The target was a DUF6527 family protein from Pseudomonadota.

Target sequence: MGGFTRISSILEKSGGMIFFECPGCSMLHGVNVEAEGRPRWGWNGSVDKPTFTPSIMVQFEQGEPPCTDLEMAEKIHRGEVVQTRVAKVCHSFVTDGRIQFLNDCTHHLAGQTVVIPPLEDDA

Starting binder: QNLVWIFKIVYKAGDDPSAKADFYLDKDGKLYMKISYNGKEKEYVYDKILPFKKMNELALKEILKLQ

Here is the predicted structure of the unmutated complex.
Amino acid sequence: MGGFTRISSILEKSGGMIFFECPGCSMLHGVNVEAEGRPRWGWNGSVDKPTFTPSIMVQFEQGEPPCTDLEMAEKIHRGEVVQTRVAKVCHSFVTDGRIQFLNDCTHHLAGQTVVIPPLEDDA
Amino acid sequence: QNLVWIFKIVYKAGDDPSAKADFYLDKDGKLYMKISYNGKEKEYVYDKILPFKKMNELALKEILKLQ
């Protein structure tokens, strides 16, 4: 939903972006494969066993406890809730439908290679 | 300015410059997204906070439109 076109069991496309689910960080990773867009990745054209080049590095930061509504935002502003910033790193190569996670990943699959999982409906 | 930072995402292709997005919430419940890439910046405003997965998808799509 939301303007995505399923192009295989593991890939969705929206505009010049190809998306897949990352089993390490549990987020969709998107790579731009259009020649004019930046940042840009090369793609072997395979929808079932994609190779994207170069590496993909994704970093996330969020406050803990998270701010998800106005009530929490006001508490943080007033100093009643103090957040800790939590940083996460997902760094990988995607080759022939497999994700090779580098050792600097902050998730449980760091240093491992796994098959890209089938996409499911996301809420 | 009464903005509360809530989420940041950084994307990097190999050794290329990083693409970044930061999200903030204001006192009126509006969500601000500030994106940057290669010295270019743009700000967007939305009427309400979005789930983190939606913020991720939105950031990726809008970063491609920076010039």
């Amino acid at each position: 939903m939301g303007g995505f076109t399923r192009i295989s069991s593991i890939l969705e496309k929206s505009g010049g972006m190809i998306f897949f689910e990352c089993p390490g960080c549990s987020m969709l990773h998107g790579v731009n494969v259009e020649a004019e867009g930046r940042p840009r990745w090369g793609w072997n054209g395979s929808v079932d066993k994609p190779t994207f080049t170069p590496s993909i590095m994704v970093q996330f930061e969020q406050g803990e406890p998270p701010c998800t509504d106005l009530e929490m935002a006001e508490k943080i502003h007033r100093g009643e809730v103090v957040q800790t910033r939590v940083a996460k790193v997902c760094h990988s190569f995607v080759t022939d439908g497999r994700i090779q996670f580098l050792n600097d990943c902050t998730h449980h699959l760091a240093g491992q290679t796994v098959v890209i999982p089938p996409l499911e409906d996301d809420a | 300015q009464n903005l509360v930072w809530i989420f940041k995402i950084v994307y990097k292709a190999g050794d290329d410059p990083s693409a970044k997005a930061d999200f903030y919430l204001d006192k009126d419940g509006k969500l601000y997204m500030k994106i940057s890439y290669n010295g270019k910046e743009k700000e967007y405003v939305y009427d309400k906070i979005l789930p983190f997965k939606k913020m991720n998808e939105l950031a990726l799509k809008e970063i491609l439109k920076l010039q």

All structures here were computed, and each gain or loss in binding reflects how a structure prediction model rated the variant's interface, with nothing measured.

The first variant changed A to D at position 13, in the binder's first strand, and gave a large predicted loss. A13 had rested against the target's W41 and P54, whereas the aspartate only grazed its M57. The binder shifted, and its F7 and I9 lost their contacts with target F60. A short, charged side chain was probably costly to place against those nonpolar rings. The starting design remained the parent.

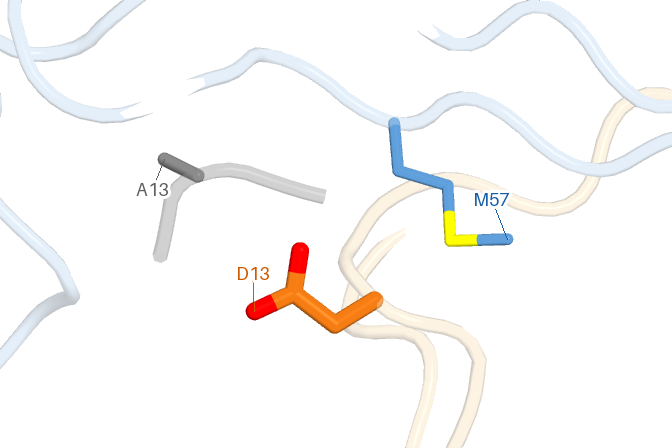
A to D at position 13 near target M57, with the old binder laid onto the new pose, the old side chain gray, the new one orange and target residues blue. Only one of the repeated predictions is pictured each time, with dashes for its possible hydrogen bonds; only those that persist from model to model count as bonds in the text.

Changing F to M at position 7 in the first strand, together with F to Y at position 52 in the helix, was predicted to be neutral. Position 7 traded target F60 for Q62. Y52 kept the phenylalanine's packing against target Q62 and P66 and added a hydrogen bond to the backbone of C67. Neither substitution was kept.

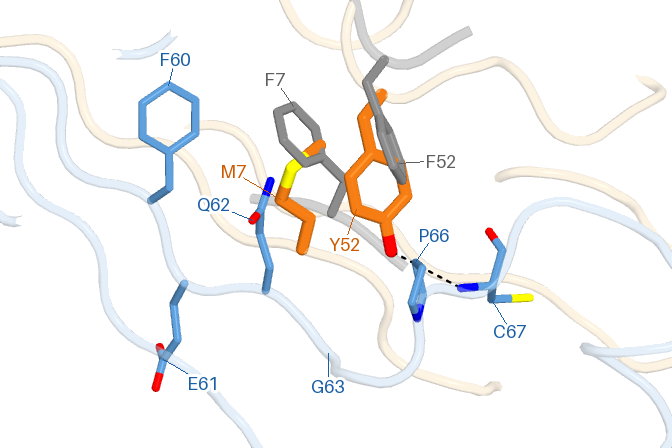
F to M at position 7 and F to Y at position 52, with target F60, Q62, P66 and C67.

D to E at position 16, in the second strand, brought a predicted gain. The aspartate had no consistent partner, but the glutamate formed a salt bridge with the target's R38, presumably because the extra methylene put the charge within reach. Binder K61 and L64 also picked up packing against target M17 and G37, respectively. This variant became the parent.

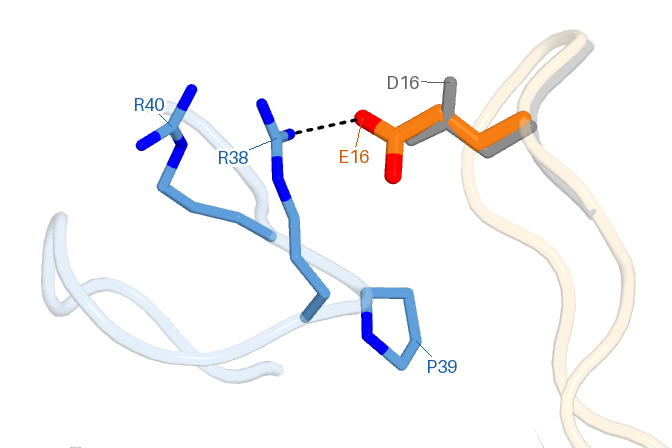
D to E at position 16, with target R38, P39 and R40.

Next, W to L at position 5 in the first strand was predicted to be beneficial. The tryptophan had lain across the target's E61, Q62 and R85. Leucine kept the latter two, while binder K8 gained packing against E61, despite coming near the like charge of R85. This polar patch may have had little use for a bulky indole. L5 was carried forward.

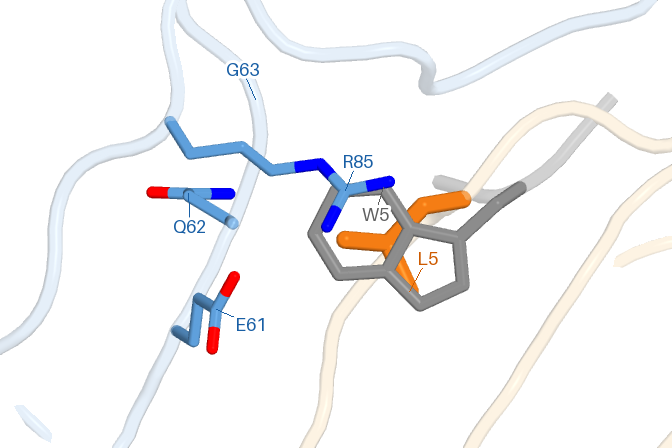
W to L at position 5, with target E61, Q62 and R85.

Two helix substitutions, K to E at position 54 and L to V at position 64, together produced a predicted gain. K54 had only brushed the target's N-terminus, and E54 made no lasting contact. Position 64 moved from the target's N32, G37 and R38 to its S14, M17 and F19, a greasier site that plausibly suited valine. The binder settled differently, with new hydrogen bonds from its I6 to target G63 and its K12 to target Q59. Neither substitution could be credited alone, and both entered the parent.

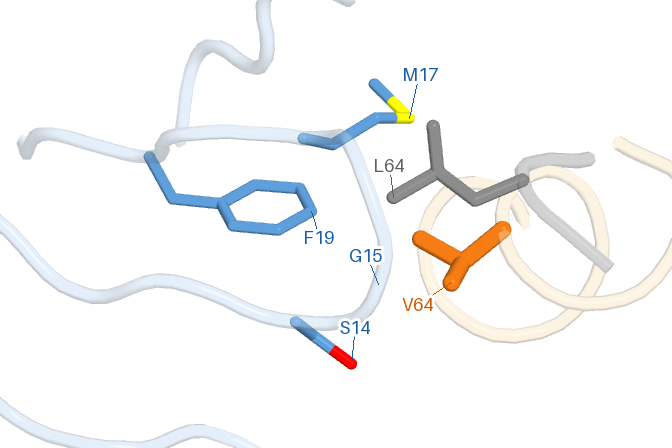
L to V at position 64, with target S14, M17 and F19 and the old binder laid onto the new pose.

K to R at position 8 left predicted binding essentially unchanged. Both residues packed against target E61 and paired with it backbone to backbone, a bond that needs no particular side chain. The arginine also sat near the target's positive R85. The parent kept its lysine.

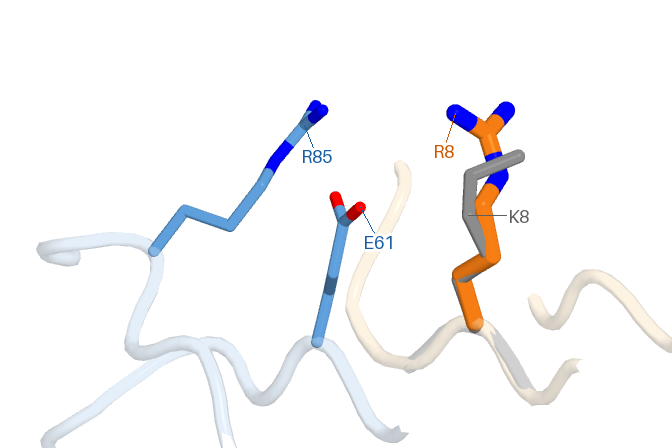
K to R at position 8, with target E61 and R85.

On its own, F to Y at position 52 was predicted to be neutral. The ring stayed on the target's Q62 and P66, adding packing against G63 and a hydrogen bond to its backbone. That bond may only have repaid the cost of taking the hydroxyl out of water, and F52 was retained.

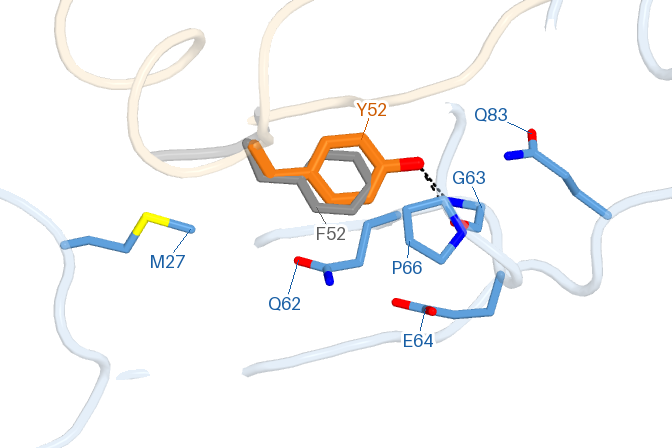
F to Y at position 52, with target Q62, G63 and P66.

For F to L at position 7, the prediction showed no real change. The phenylalanine had touched target F60 and Q62, and leucine reached only Q62. The contact between the two aromatic rings thus seemed dispensable, although the parent kept F7.

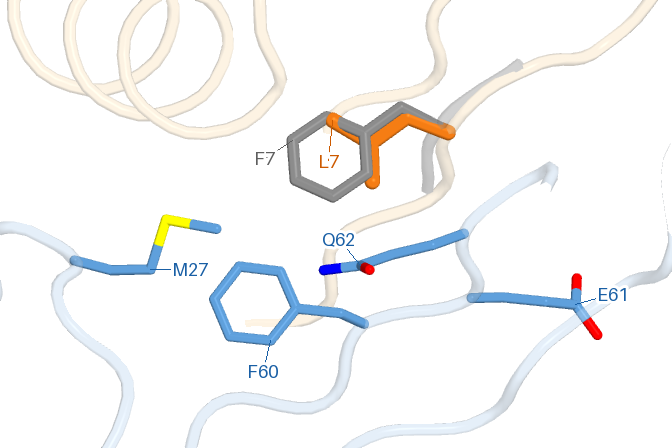
F to L at position 7, with target F60 and Q62.

A to R at position 13 was predicted to be neutral and was not adopted. Arginine preserved the alanine's contacts with target P39 and W41, added R40 and P54, and hydrogen-bonded to the R40 backbone. Size alone was therefore unlikely to explain the aspartate result on the earlier parent. Unlike aspartate, arginine can lay a long aliphatic stem on a ring while holding its charge farther away.

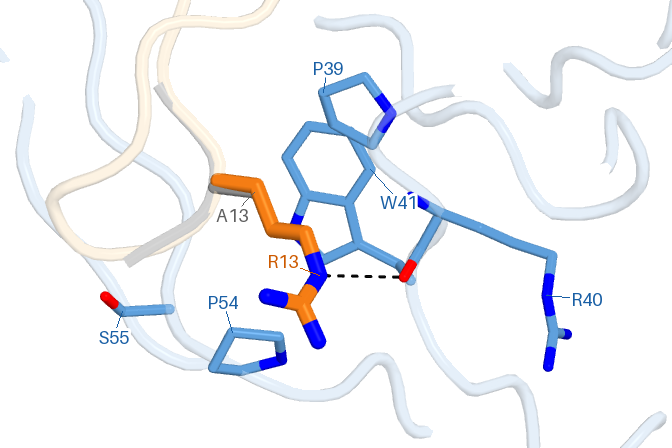
A to R at position 13, with target P39, R40, W41 and P54.

In the helix, K to R at position 53 gave neither a predicted gain nor a loss. The salt bridge to target E21 survived, while packing against M27 gave way to a hydrogen bond with the backbone of S26. Either positive side chain appeared to serve, and K53 stayed.

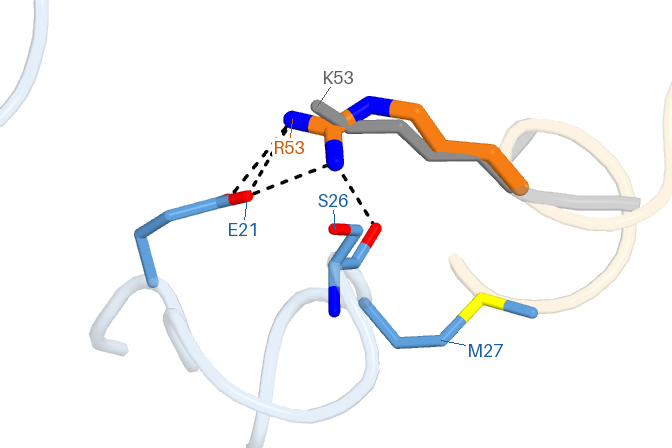
K to R at position 53, with target E21, S26 and M27.

Combining F to L at position 7 with A to F at position 59 in the helix was predicted to be deleterious, and the pair was dropped. L7 again gave up target F60, but that had been neutral alone, which pointed to F59 or the combination. Position 59 had no stable target contact before or after, so its contacts offered no explanation. The larger ring may have disturbed the helix, where binder K53 lost its salt bridge to target E21.

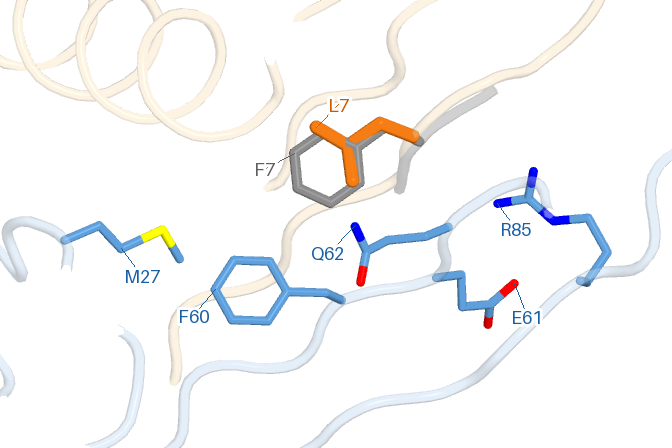
F to L at position 7, with target M27, F60 and Q62.

K to R at position 8 with I to V at position 49 was predicted to be neutral, leaving the parent as it was. R8 held its backbone bond to target E61 but no longer packed against it. In the loop before the helix, I49 had covered the target's C67, T68, D69 and L70. Valine lost only L70, apparently supplying enough nonpolar surface.

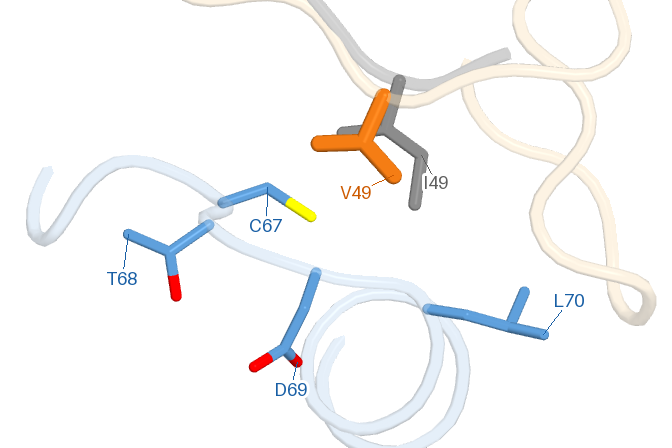
I to V at position 49, with target C67, T68, D69 and L70.

V to I at position 10 made little predicted difference and was not kept. Both residues paired with target Q59 through the main chain. Both are also beta-branched and comfortable in a strand, so the extra carbon probably had little to add.

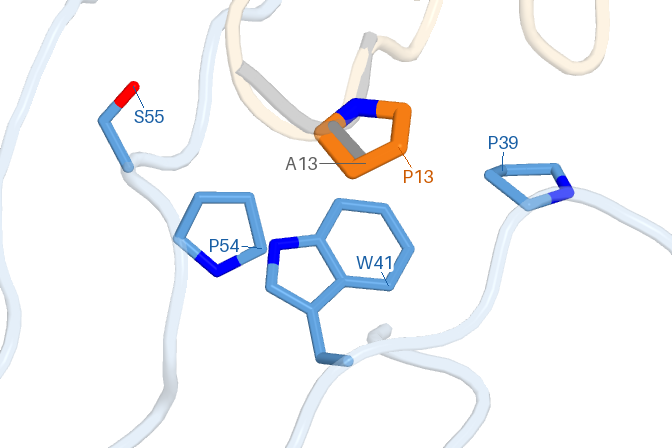
A to P at position 13, with target P39, W41 and P54.

Correction of order aside, the variant that came just before that one paired A to P at position 13 with F to H at position 52, and it gave a large predicted loss. P13 still touched target P39 and W41 and added P54, while H52 hydrogen-bonded to target Q62 but lost P66. Proline may have strained the strand, or the more polar histidine may have replaced the phenyl ring poorly. The effects could not be separated, and neither substitution was kept.

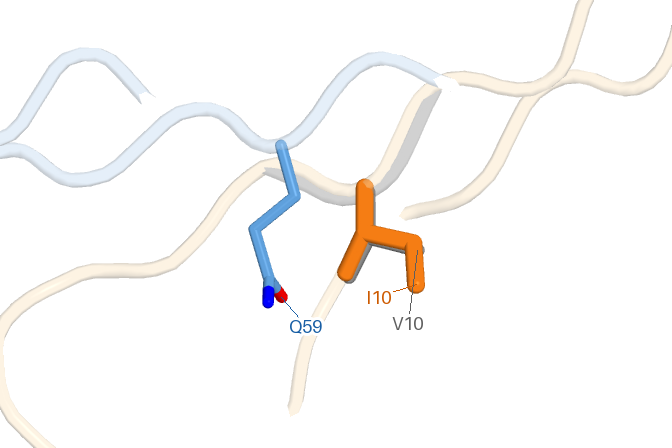
V to I at position 10, with target Q59.

Near the binder's N-terminus, N to K at position 2 was predicted to be neutral. The hydrogen bond to target H77 came from the binder's backbone and survived the change of side chain. The parent retained N2.

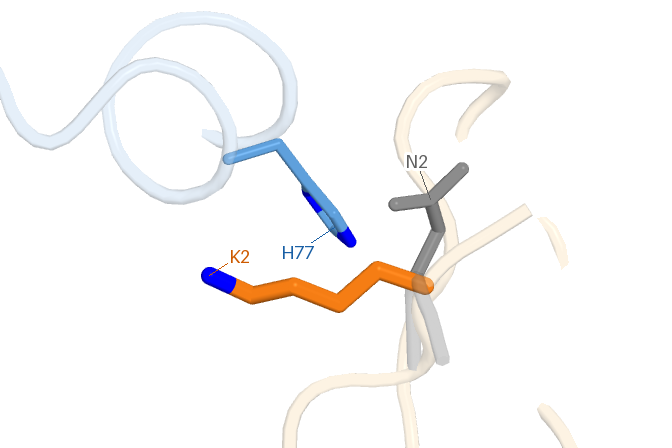
N to K at position 2, with target H77.

With E to M at position 16, predicted binding held about level. The salt bridge to target R38 disappeared, and methionine leaned on the neighboring P39 instead. Since both glutamate and methionine reached this loop where aspartate had not, length may have mattered more than charge. E16 stayed in the parent.

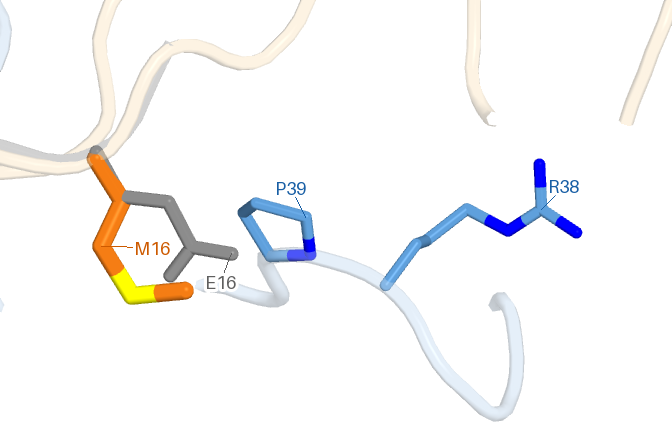
E to M at position 16, with target R38 and P39.

F to L at position 52 and V to T at position 64 jointly gave a predicted loss and were discarded. L52 kept target Q62 but exchanged P66 for M27 and F60. T64 kept target S14 and M17 but lost F19. Removing the aromatic ring or bringing a hydroxyl to a largely nonpolar patch could each have been responsible.

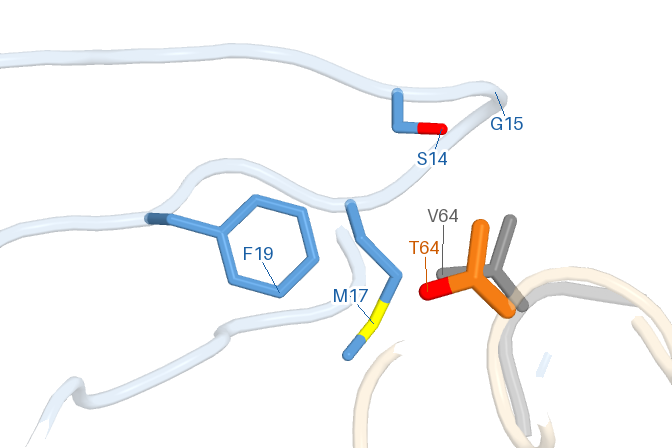
V to T at position 64, with target S14, M17 and F19.

N to L at position 38, in a binder loop, was predicted to be neutral and was not carried forward. Both side chains lay against the target's R38, and making that contact more hydrophobic brought no evident advantage. Elsewhere, binder Q67 lost its hydrogen bond to target N32.

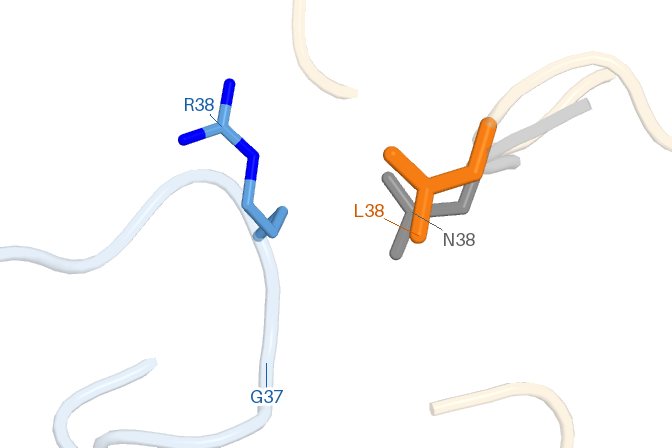
N to L at position 38, with target G37 and R38.

I to D at position 49 was predicted to be deleterious, so the parent kept I49. Of the target stretch from C67 to L70, aspartate touched only T68, and binder F52 also lost target P66. Given that valine had been tolerated, the likely problem was a carboxylate replacing nonpolar surface, near the target's acidic D69.

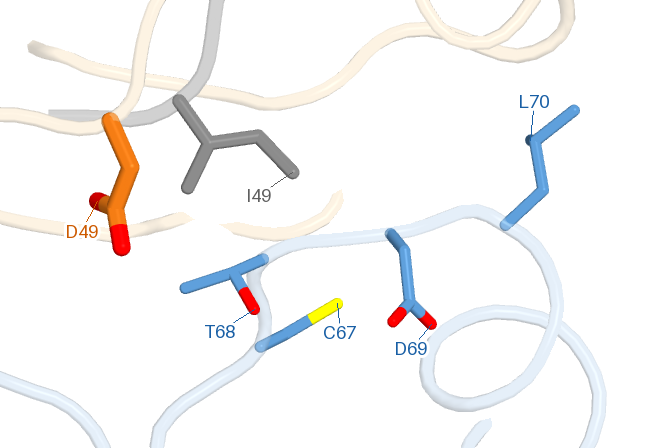
I to D at position 49, with target C67, T68, D69 and L70.

The best design carried W to L at position 5, D to E at position 16, K to E at position 54 and L to V at position 64. It showed a large predicted gain over the start, with a confidently modelled interface.

Final binder: QNLVLIFKIVYKAGDEPSAKADFYLDKDGKLYMKISYNGKEKEYVYDKILPFKEMNELALKEIVKLQ

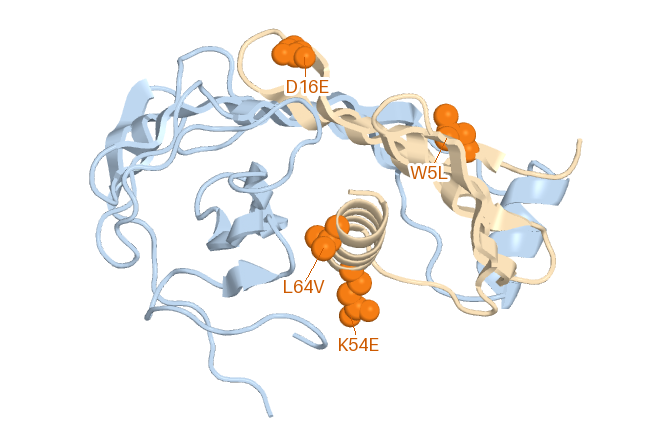
The final complex, with the target pale blue, the binder pale orange and side chains that differ from the start as orange spheres.

Overall, the predictions favored a binder whose first strand paired with the target, using the backbones of I6, K8, V10, K12 and the adjoining G14 against target G63, E61, Q59, M57 and S55. Conservative substitutions at binder positions 7, 8 and 10 were tolerated, and leucine was preferred to tryptophan at 5. Position 13 accepted alanine or arginine against target W41, and position 16 did best with a side chain long enough to reach target R38 or P39.

Beyond the strands, the favored arrangement had a branched nonpolar residue at binder position 49, phenylalanine or tyrosine at 52 against target Q62 and P66, a positive residue at 53 facing target E21, and valine at 64 against target M17 and F19. The preferences at 52 and 64 rested on paired substitutions and were less certain, and only positive residues were tried at 53. The predictions argued against aspartate at 13 or 49 and, more tentatively, against proline at 13, histidine or leucine at 52, a bulky ring at 59 and threonine at 64.